The surface our binder covers has two parts: a greasy patch of methionine and phenylalanine side chains carried on helices, and beside it a stretch of loops offering serine, exposed backbone and acidic groups. It belongs to an SCP2 sterol-binding domain-containing protein from Paracoccaceae.

Here is the target sequence: MSEMVKAGVKALRKKVGDRKFDGSVRFVIRDEGSIRIDENGVSIDDSDAEVTLTASVDTFRGIIEGKVKPATAFMTGRLKVDGSMGTAMKLAGLLG

And here is the starting design, a minibinder of 64 residues: NELIKKIEYLVKLDKKLLKFQKYVKKKTDDKEIIRETKKVVSKIQKILNKKSRRLVKKLAEEMQ

Computed backbone of the complex, before any changes:
């Protein structure tokens, strides 16, 4: 299992806390694996979701460390969004 | 701000598309109907996402 995926799950669980996310997000980290965020929390899962966000390891790391704004990554194409943009924005607001 | 209102409108459309897709999945076991509904929703979401990217870029330019 990818160390970046493990670190990402830990970081996202800390940010989400006990809150239930009303939606489903699949975050695909290129060449590493996939992280799912839904009403049950954060898990390592590659199941289809309302939105799939795809990024490189460096972009993902930058986002979870607070060094890269998700909106900037989206504008520049470093964060690919397939599916519901509304669900993606809802997640960004929750993590904000 | 007109740009923010346009983005909110696109988000509202996206929410209606998700509700429609959930309704179809709840009301039928017909795999063809479910698959084709997902394809149509995905196609429209691609258009919404392209428009949203342009609006977000324009908003960022106004903020400098």
């Amino acid at each position: 299992m990818s160390e970046m995926v493990k670190a990402g799950v830990k970081a996202l669980r800390k940010k989400v806390g006990d809150r239930k996310f009303d939606g489903s997000v699949r975050f695909v980290i290129r060449d590493e694996g996939s992280i799912r965020i839904d009403e049950n929390g954060v898990s390592i899962d590659d199941s289809d979701a309302e939105v799939t966000l795809t990024a490189s390891v460096d972009t993902f790391r930058g986002i979870i460390e607070g060094k890269v704004k998700p909106a900037t990554a989206f504008m520049t194409g470093r964060l690919k969004v397939d599916g519901s943009m509304g669900t993606a924005m809802k997640l960004a607001g929750l993590l904000g | 701000n007109e740009l923010i209102k346009k983005i909110e409108y696109l988000v509202k459309l996206d929410k209606k598309l998700l509700k429609f897709q959930k309704y179809v999945k709840k009301k039928t076991d017909d795999k063809e109907i479910i698959r084709e509904t997902k394809k149509v929703v995905s196609k429209i979401q691609k258009i919404l996402n392209k428009k949203s990217r342009r609006l977000v870029k324009k908003l960022a330019e106004e903020m400098q």

Every effect we discuss rests on a computed assessment of a predicted interface, so neither structures nor outcomes are measured.

The binder meets the target with two helices. On the first, Ile7 and Val11 lie against target Met89, Asp14 hydrogen-bonds to target Ser84 and the Gly86 backbone, and Leu18 and Lys22 reach target Glu50. The second runs from a salt bridge with target Asp48, past Gly83, to target Phe74 and Met75. Each variant changes the best binder so far, which we call the parent sequence.

We begin with valine 11 to leucine and leucine 18 to isoleucine. This variant is expected to be a stronger binder, and it becomes the parent sequence. Val11 touches only target Met89, while the longer Leu11 also reaches Met85. Ile18 keeps the contacts with target Glu50 and Ser84. Extra hydrophobic packing at position 11 is a plausible cause, though the changes are not tested apart.

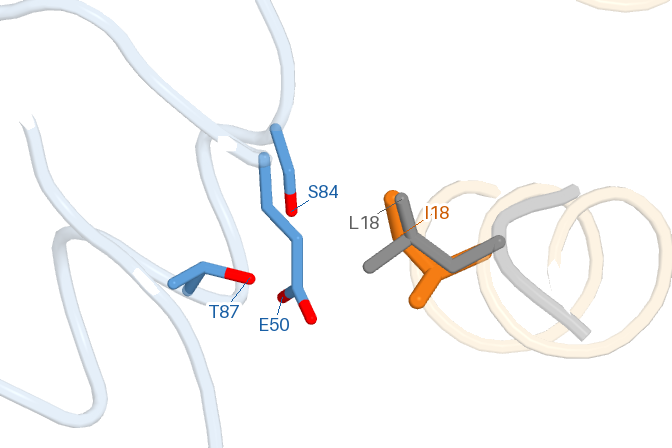
Leucine 18 to isoleucine, with the old side chain gray, the new one orange, and target Glu50, Ser84 and Thr87 blue. Only one of the repeated predictions is pictured each time, with dashes for its possible hydrogen bonds; only those that persist from model to model count as bonds in the text.

Next comes valine 56 to methionine. Predicted affinity is higher, so we keep it. Valine reaches only target Met75, whereas methionine spreads across Ala71, Phe74 and Met75. A long, flexible, nonpolar side chain seems to suit this patch.

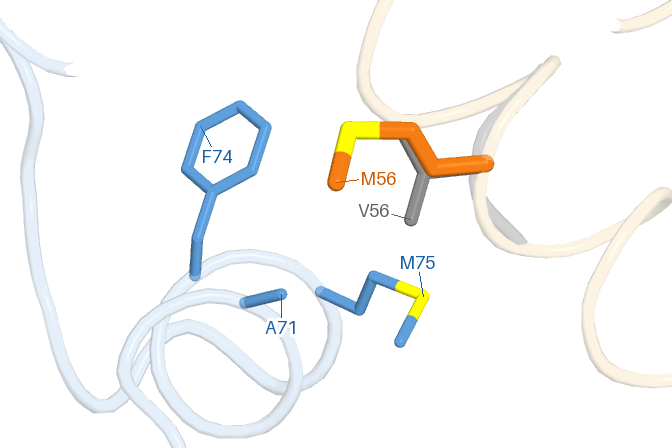
Valine 56 to methionine, beside target Ala71, Phe74 and Met75.

Now take aspartate 14 to glutamate, isoleucine 18 to phenylalanine and alanine 60 to glycine. Predicted affinity is far lower, and the binder cannot be placed reliably. Glutamate may overshoot Asp14's hydrogen bonds, phenylalanine may crowd target Ser84, and glycine both removes the methyl group touching target Met75 and tends to loosen helices. We cannot tell which matters most.

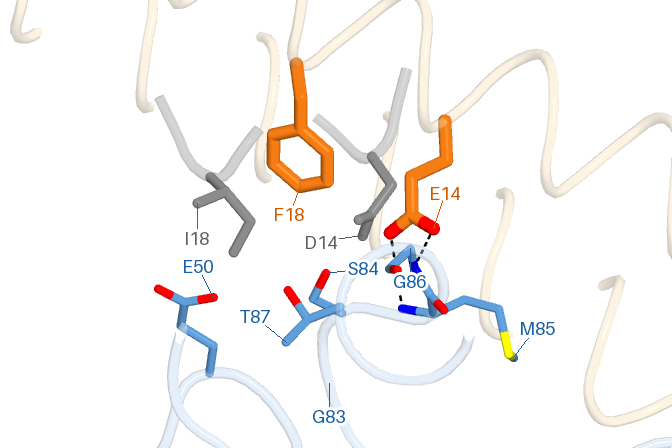
Aspartate 14 to glutamate and isoleucine 18 to phenylalanine, near target Glu50 and Gly83 through Thr87.

With isoleucine 18 to tyrosine, arginine 53 to isoleucine and methionine 56 to phenylalanine, we expect a much weaker binder. There is no trustworthy complex to inspect. In the parent sequence, Arg53 hydrogen-bonds to the backbone of target Phe74, which an isoleucine side chain cannot do. The two new rings may also be hard to accommodate.

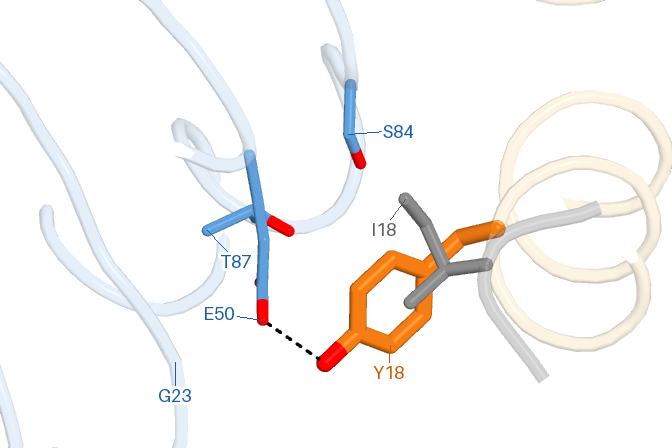
Isoleucine 18 to tyrosine, with target Gly23, Glu50, Ser84 and Thr87.

Lysine 43 to arginine leaves predicted affinity about the same. Both side chains are positive and neither holds a contact with the target. The parent sequence keeps its lysine.

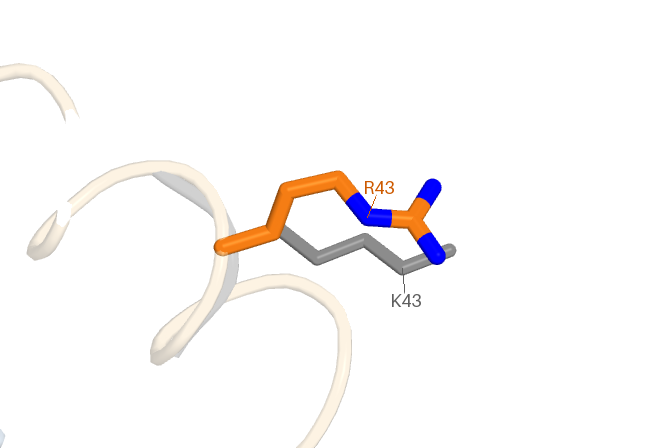
Lysine 43 to arginine, with no target residue near enough to draw.

What about lysine 22 to asparagine with methionine 56 to phenylalanine? The result is expected to be a weaker binder. Lys22's salt bridge to target Glu50 goes, and the short, neutral asparagine only grazes that residue. Phe56 still lies on target Phe74 and Met75 but trades Ala71 for Met89. Either change could account for the drop.

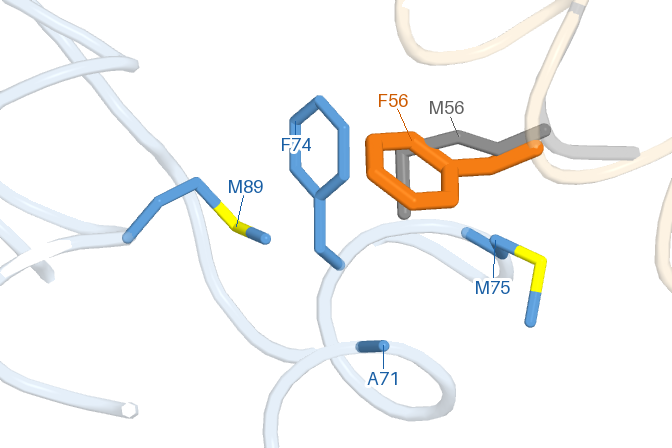
Methionine 56 to phenylalanine, among target Ala71, Phe74, Met75 and Met89.

Another variant combines leucine 11 to valine with methionine 56 to arginine. Its predicted affinity is much lower, and the binder shifts on the target. Val11 exchanges target Met85 for Phe74, while Arg56 leaves target Ala71 and hydrogen-bonds to the backbone of Phe74 and Leu79. Binder Ile4 and Ile7 pick up target Met75, but the salt bridges to target Glu50 and Asp48 disappear. Perhaps a charge on the greasy patch forces a poorer arrangement, despite the new contacts.

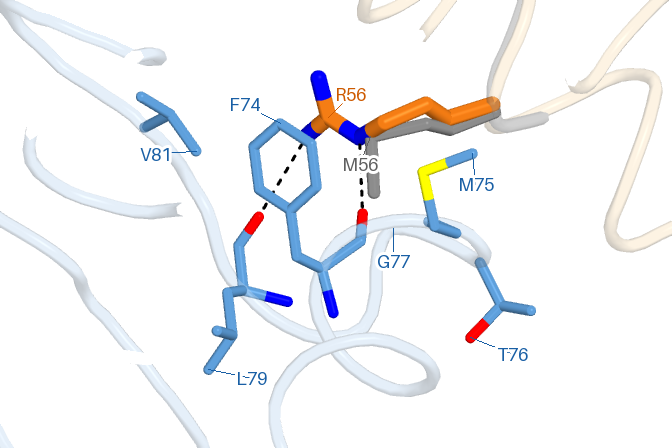
Methionine 56 to arginine near target Phe74, Met75, Gly77 and Leu79, with the old binder laid onto the new pose.

Changing lysine 38 to glutamate and arginine 53 to glutamine gives a far lower predicted affinity. Glu38 loses the salt bridge to target Asp48, whose negative charge it now shares. Gln53 keeps the hydrogen bond and packing with target Phe74 but no longer covers Met75, probably because it is shorter. Both losses may contribute.

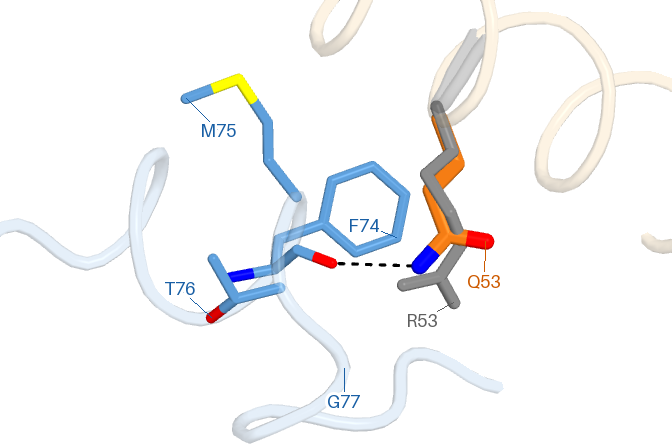
Arginine 53 to glutamine, alongside target Phe74 through Gly77.

Consider leucine 11 to phenylalanine, aspartate 14 to leucine and arginine 53 to phenylalanine. This is expected to be a far weaker binder, and its position on the target is uncertain. Two hydrogen-bonding side chains are gone, and a rigid ring replaces the leucine on target Met85 and Met89. Added hydrophobic bulk apparently does not make up for well-matched contacts.

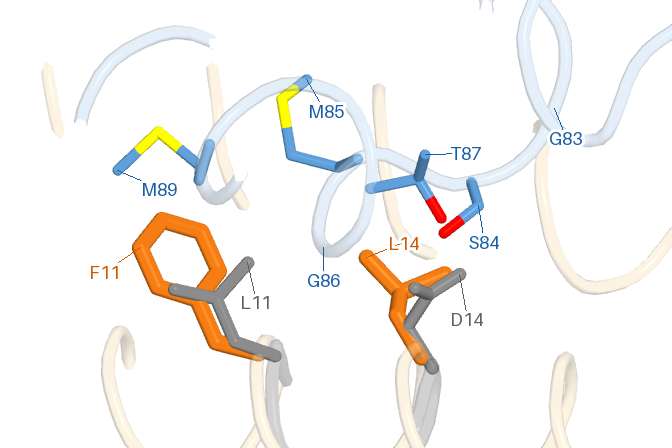
Leucine 11 to phenylalanine and aspartate 14 to leucine, overlaid on the parent pose near target Ser84, Met85, Gly86 and Met89.

Then we have isoleucine 18 to leucine, glutamine 21 to isoleucine and lysine 57 to isoleucine. Predicted affinity is higher, and all three enter the parent sequence. Leu18 still sits on target Glu50 and Ser84, and position 21 makes no lasting contact before or after. Ile57 gives up lysine's hydrogen bond to the backbone of target Met75 but stays against that residue, where a nonpolar partner may fit better. The salt bridges from binder Lys22 and Lys38 are also lost, so the contacts do not readily explain the gain.

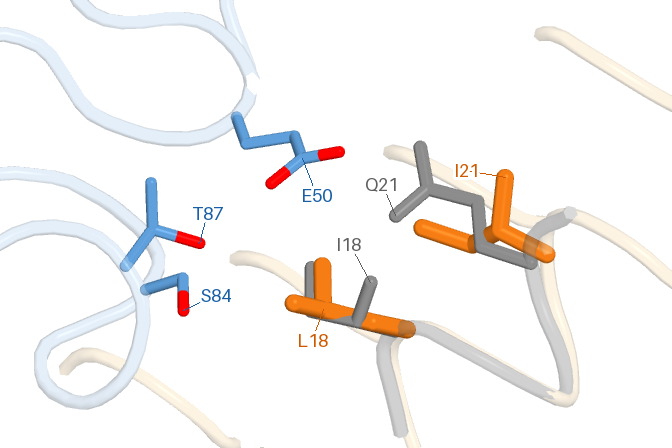
Isoleucine 18 to leucine and glutamine 21 to isoleucine, with target Glu50, Ser84 and Thr87.

From there, aspartate 14 to glutamate, glutamine 45 to lysine and isoleucine 57 to leucine give what is expected to be a much weaker binder. No dependable pose emerges. The replaced residues meet target Ser84 and Gly86, Gly83, and Met75, respectively. Glutamate at position 14 again accompanies a large loss, which suggests that length matters there without proving it.

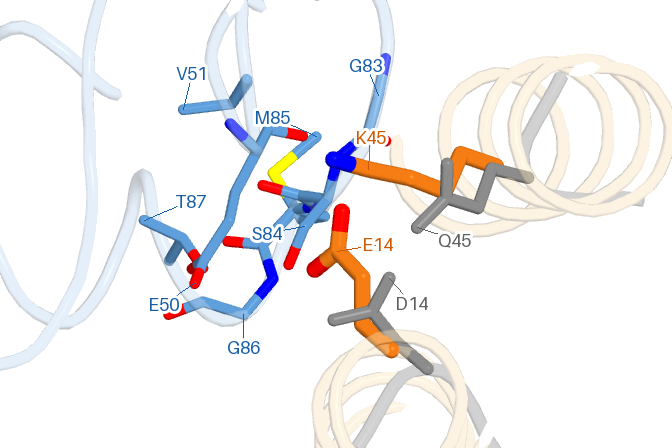
Aspartate 14 to glutamate and glutamine 45 to lysine, overlaid on the parent pose near target Glu50, Gly83, Ser84 and Gly86.

For alanine 60 to glutamate, predicted affinity is lower. Alanine's methyl group rests on target Met75, whereas glutamate hardly reaches it. A carboxylate prefers water and is probably a poor partner for methionine.

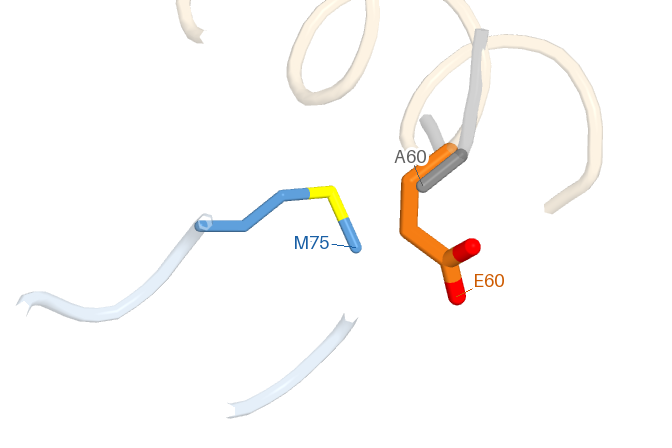
Alanine 60 to glutamate, next to target Met75.

The variant with lysine 39 to arginine is expected to bind about as well as the parent sequence. Neither residue engages the target consistently, and the change is not kept.

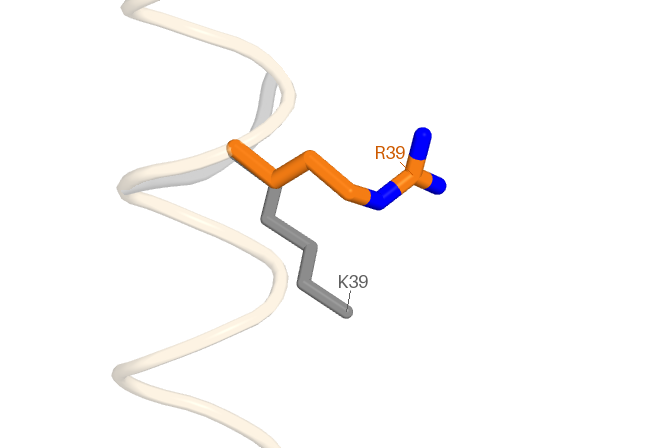
Lysine 39 to arginine, with no target residue within drawing distance.

Pair glutamine 45 to histidine with asparagine 49 to methionine, and predicted affinity is far lower. The binder has no convincing placement. In the parent sequence, Gln45 rests on target Gly83, while Asn49 hydrogen-bonds to that glycine's backbone and touches target Met85. Methionine cannot replace the amide's hydrogen bond, and histidine's ring may fit the loop less well.

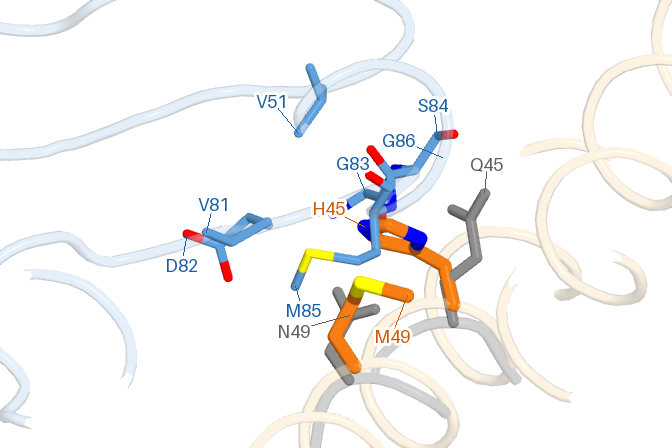
Asparagine 49 to methionine and glutamine 45 to histidine, overlaid on the parent pose near target Val81 through Gly86.

With lysine 5 to glutamate and lysine 50 to arginine, predicted affinity is essentially unchanged. Neither position has a stable target contact before or after, which may be why even a charge reversal is tolerated. The parent sequence stands.

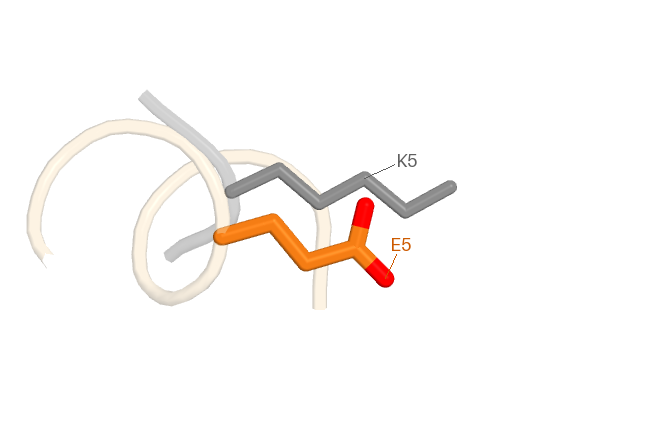
Lysine 5 to glutamate, with no target residue close enough to show.

Now combine leucine 18 to lysine, glutamine 45 to threonine and methionine 56 to phenylalanine. We expect a far weaker binder, and the modelled complex is too uncertain to read. The changes could disturb packing on target Glu50 and Ser84, on Gly83, and on Phe74 and Met75. Every variant carrying Phe56 fares worse, but always alongside other changes.

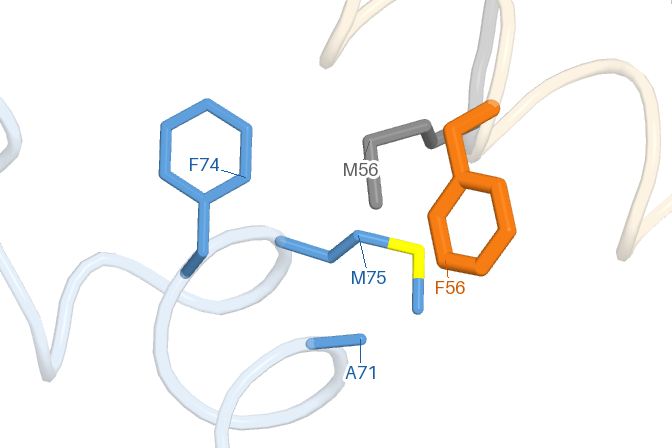
Methionine 56 to phenylalanine, overlaid on the parent pose beside target Ala71, Phe74 and Met75.

The best design overall carries valine 11 to leucine, glutamine 21 to isoleucine, valine 56 to methionine and lysine 57 to isoleucine, with position 18 back at leucine. Its interface is predicted with confidence, and it is expected to be a much stronger binder than the start.

Here is its sequence: NELIKKIEYLLKLDKKLLKFIKYVKKKTDDKEIIRETKKVVSKIQKILNKKSRRLMIKLAEEMQ

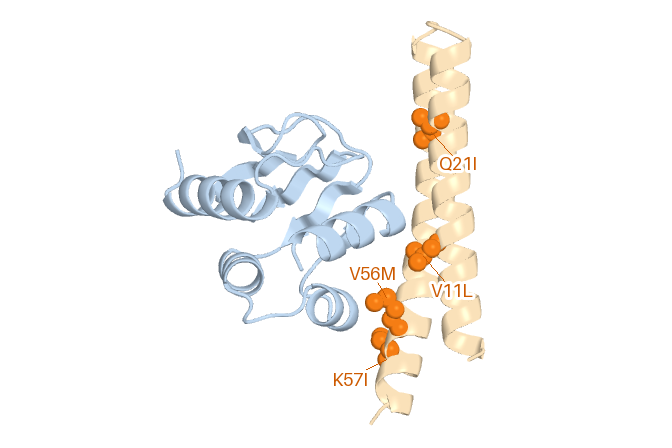
The final complex, with the target pale blue, the binder pale orange, and side chains that differ from the start as orange spheres.

So what does this target want? The predictions favor nonpolar, nonaromatic side chains over its greasy patch: binder Leu11 on target Met85 and Met89, Met56 on target Phe74 and Met75, and Ile57 and a small Ala60 on target Met75. Only Met56 and Ala60 are supported by single changes.

They also favor keeping the binder's polar anchors: a short Asp14 at target Ser84 and Gly86, the Asn49 amide at target Gly83, and a long Arg53 along the backbone of target Phe74 and Met75. Binder Leu18 and Gln45 complete the packing on the loops. The best design does without the starting salt bridges, and lysine swaps away from the interface make little difference. The predictions argue against a charge at binder position 60 and, more tentatively because the changes come in groups, against a charge at 56, aromatic rings at the interface, and replacing the hydrogen-bonding anchors.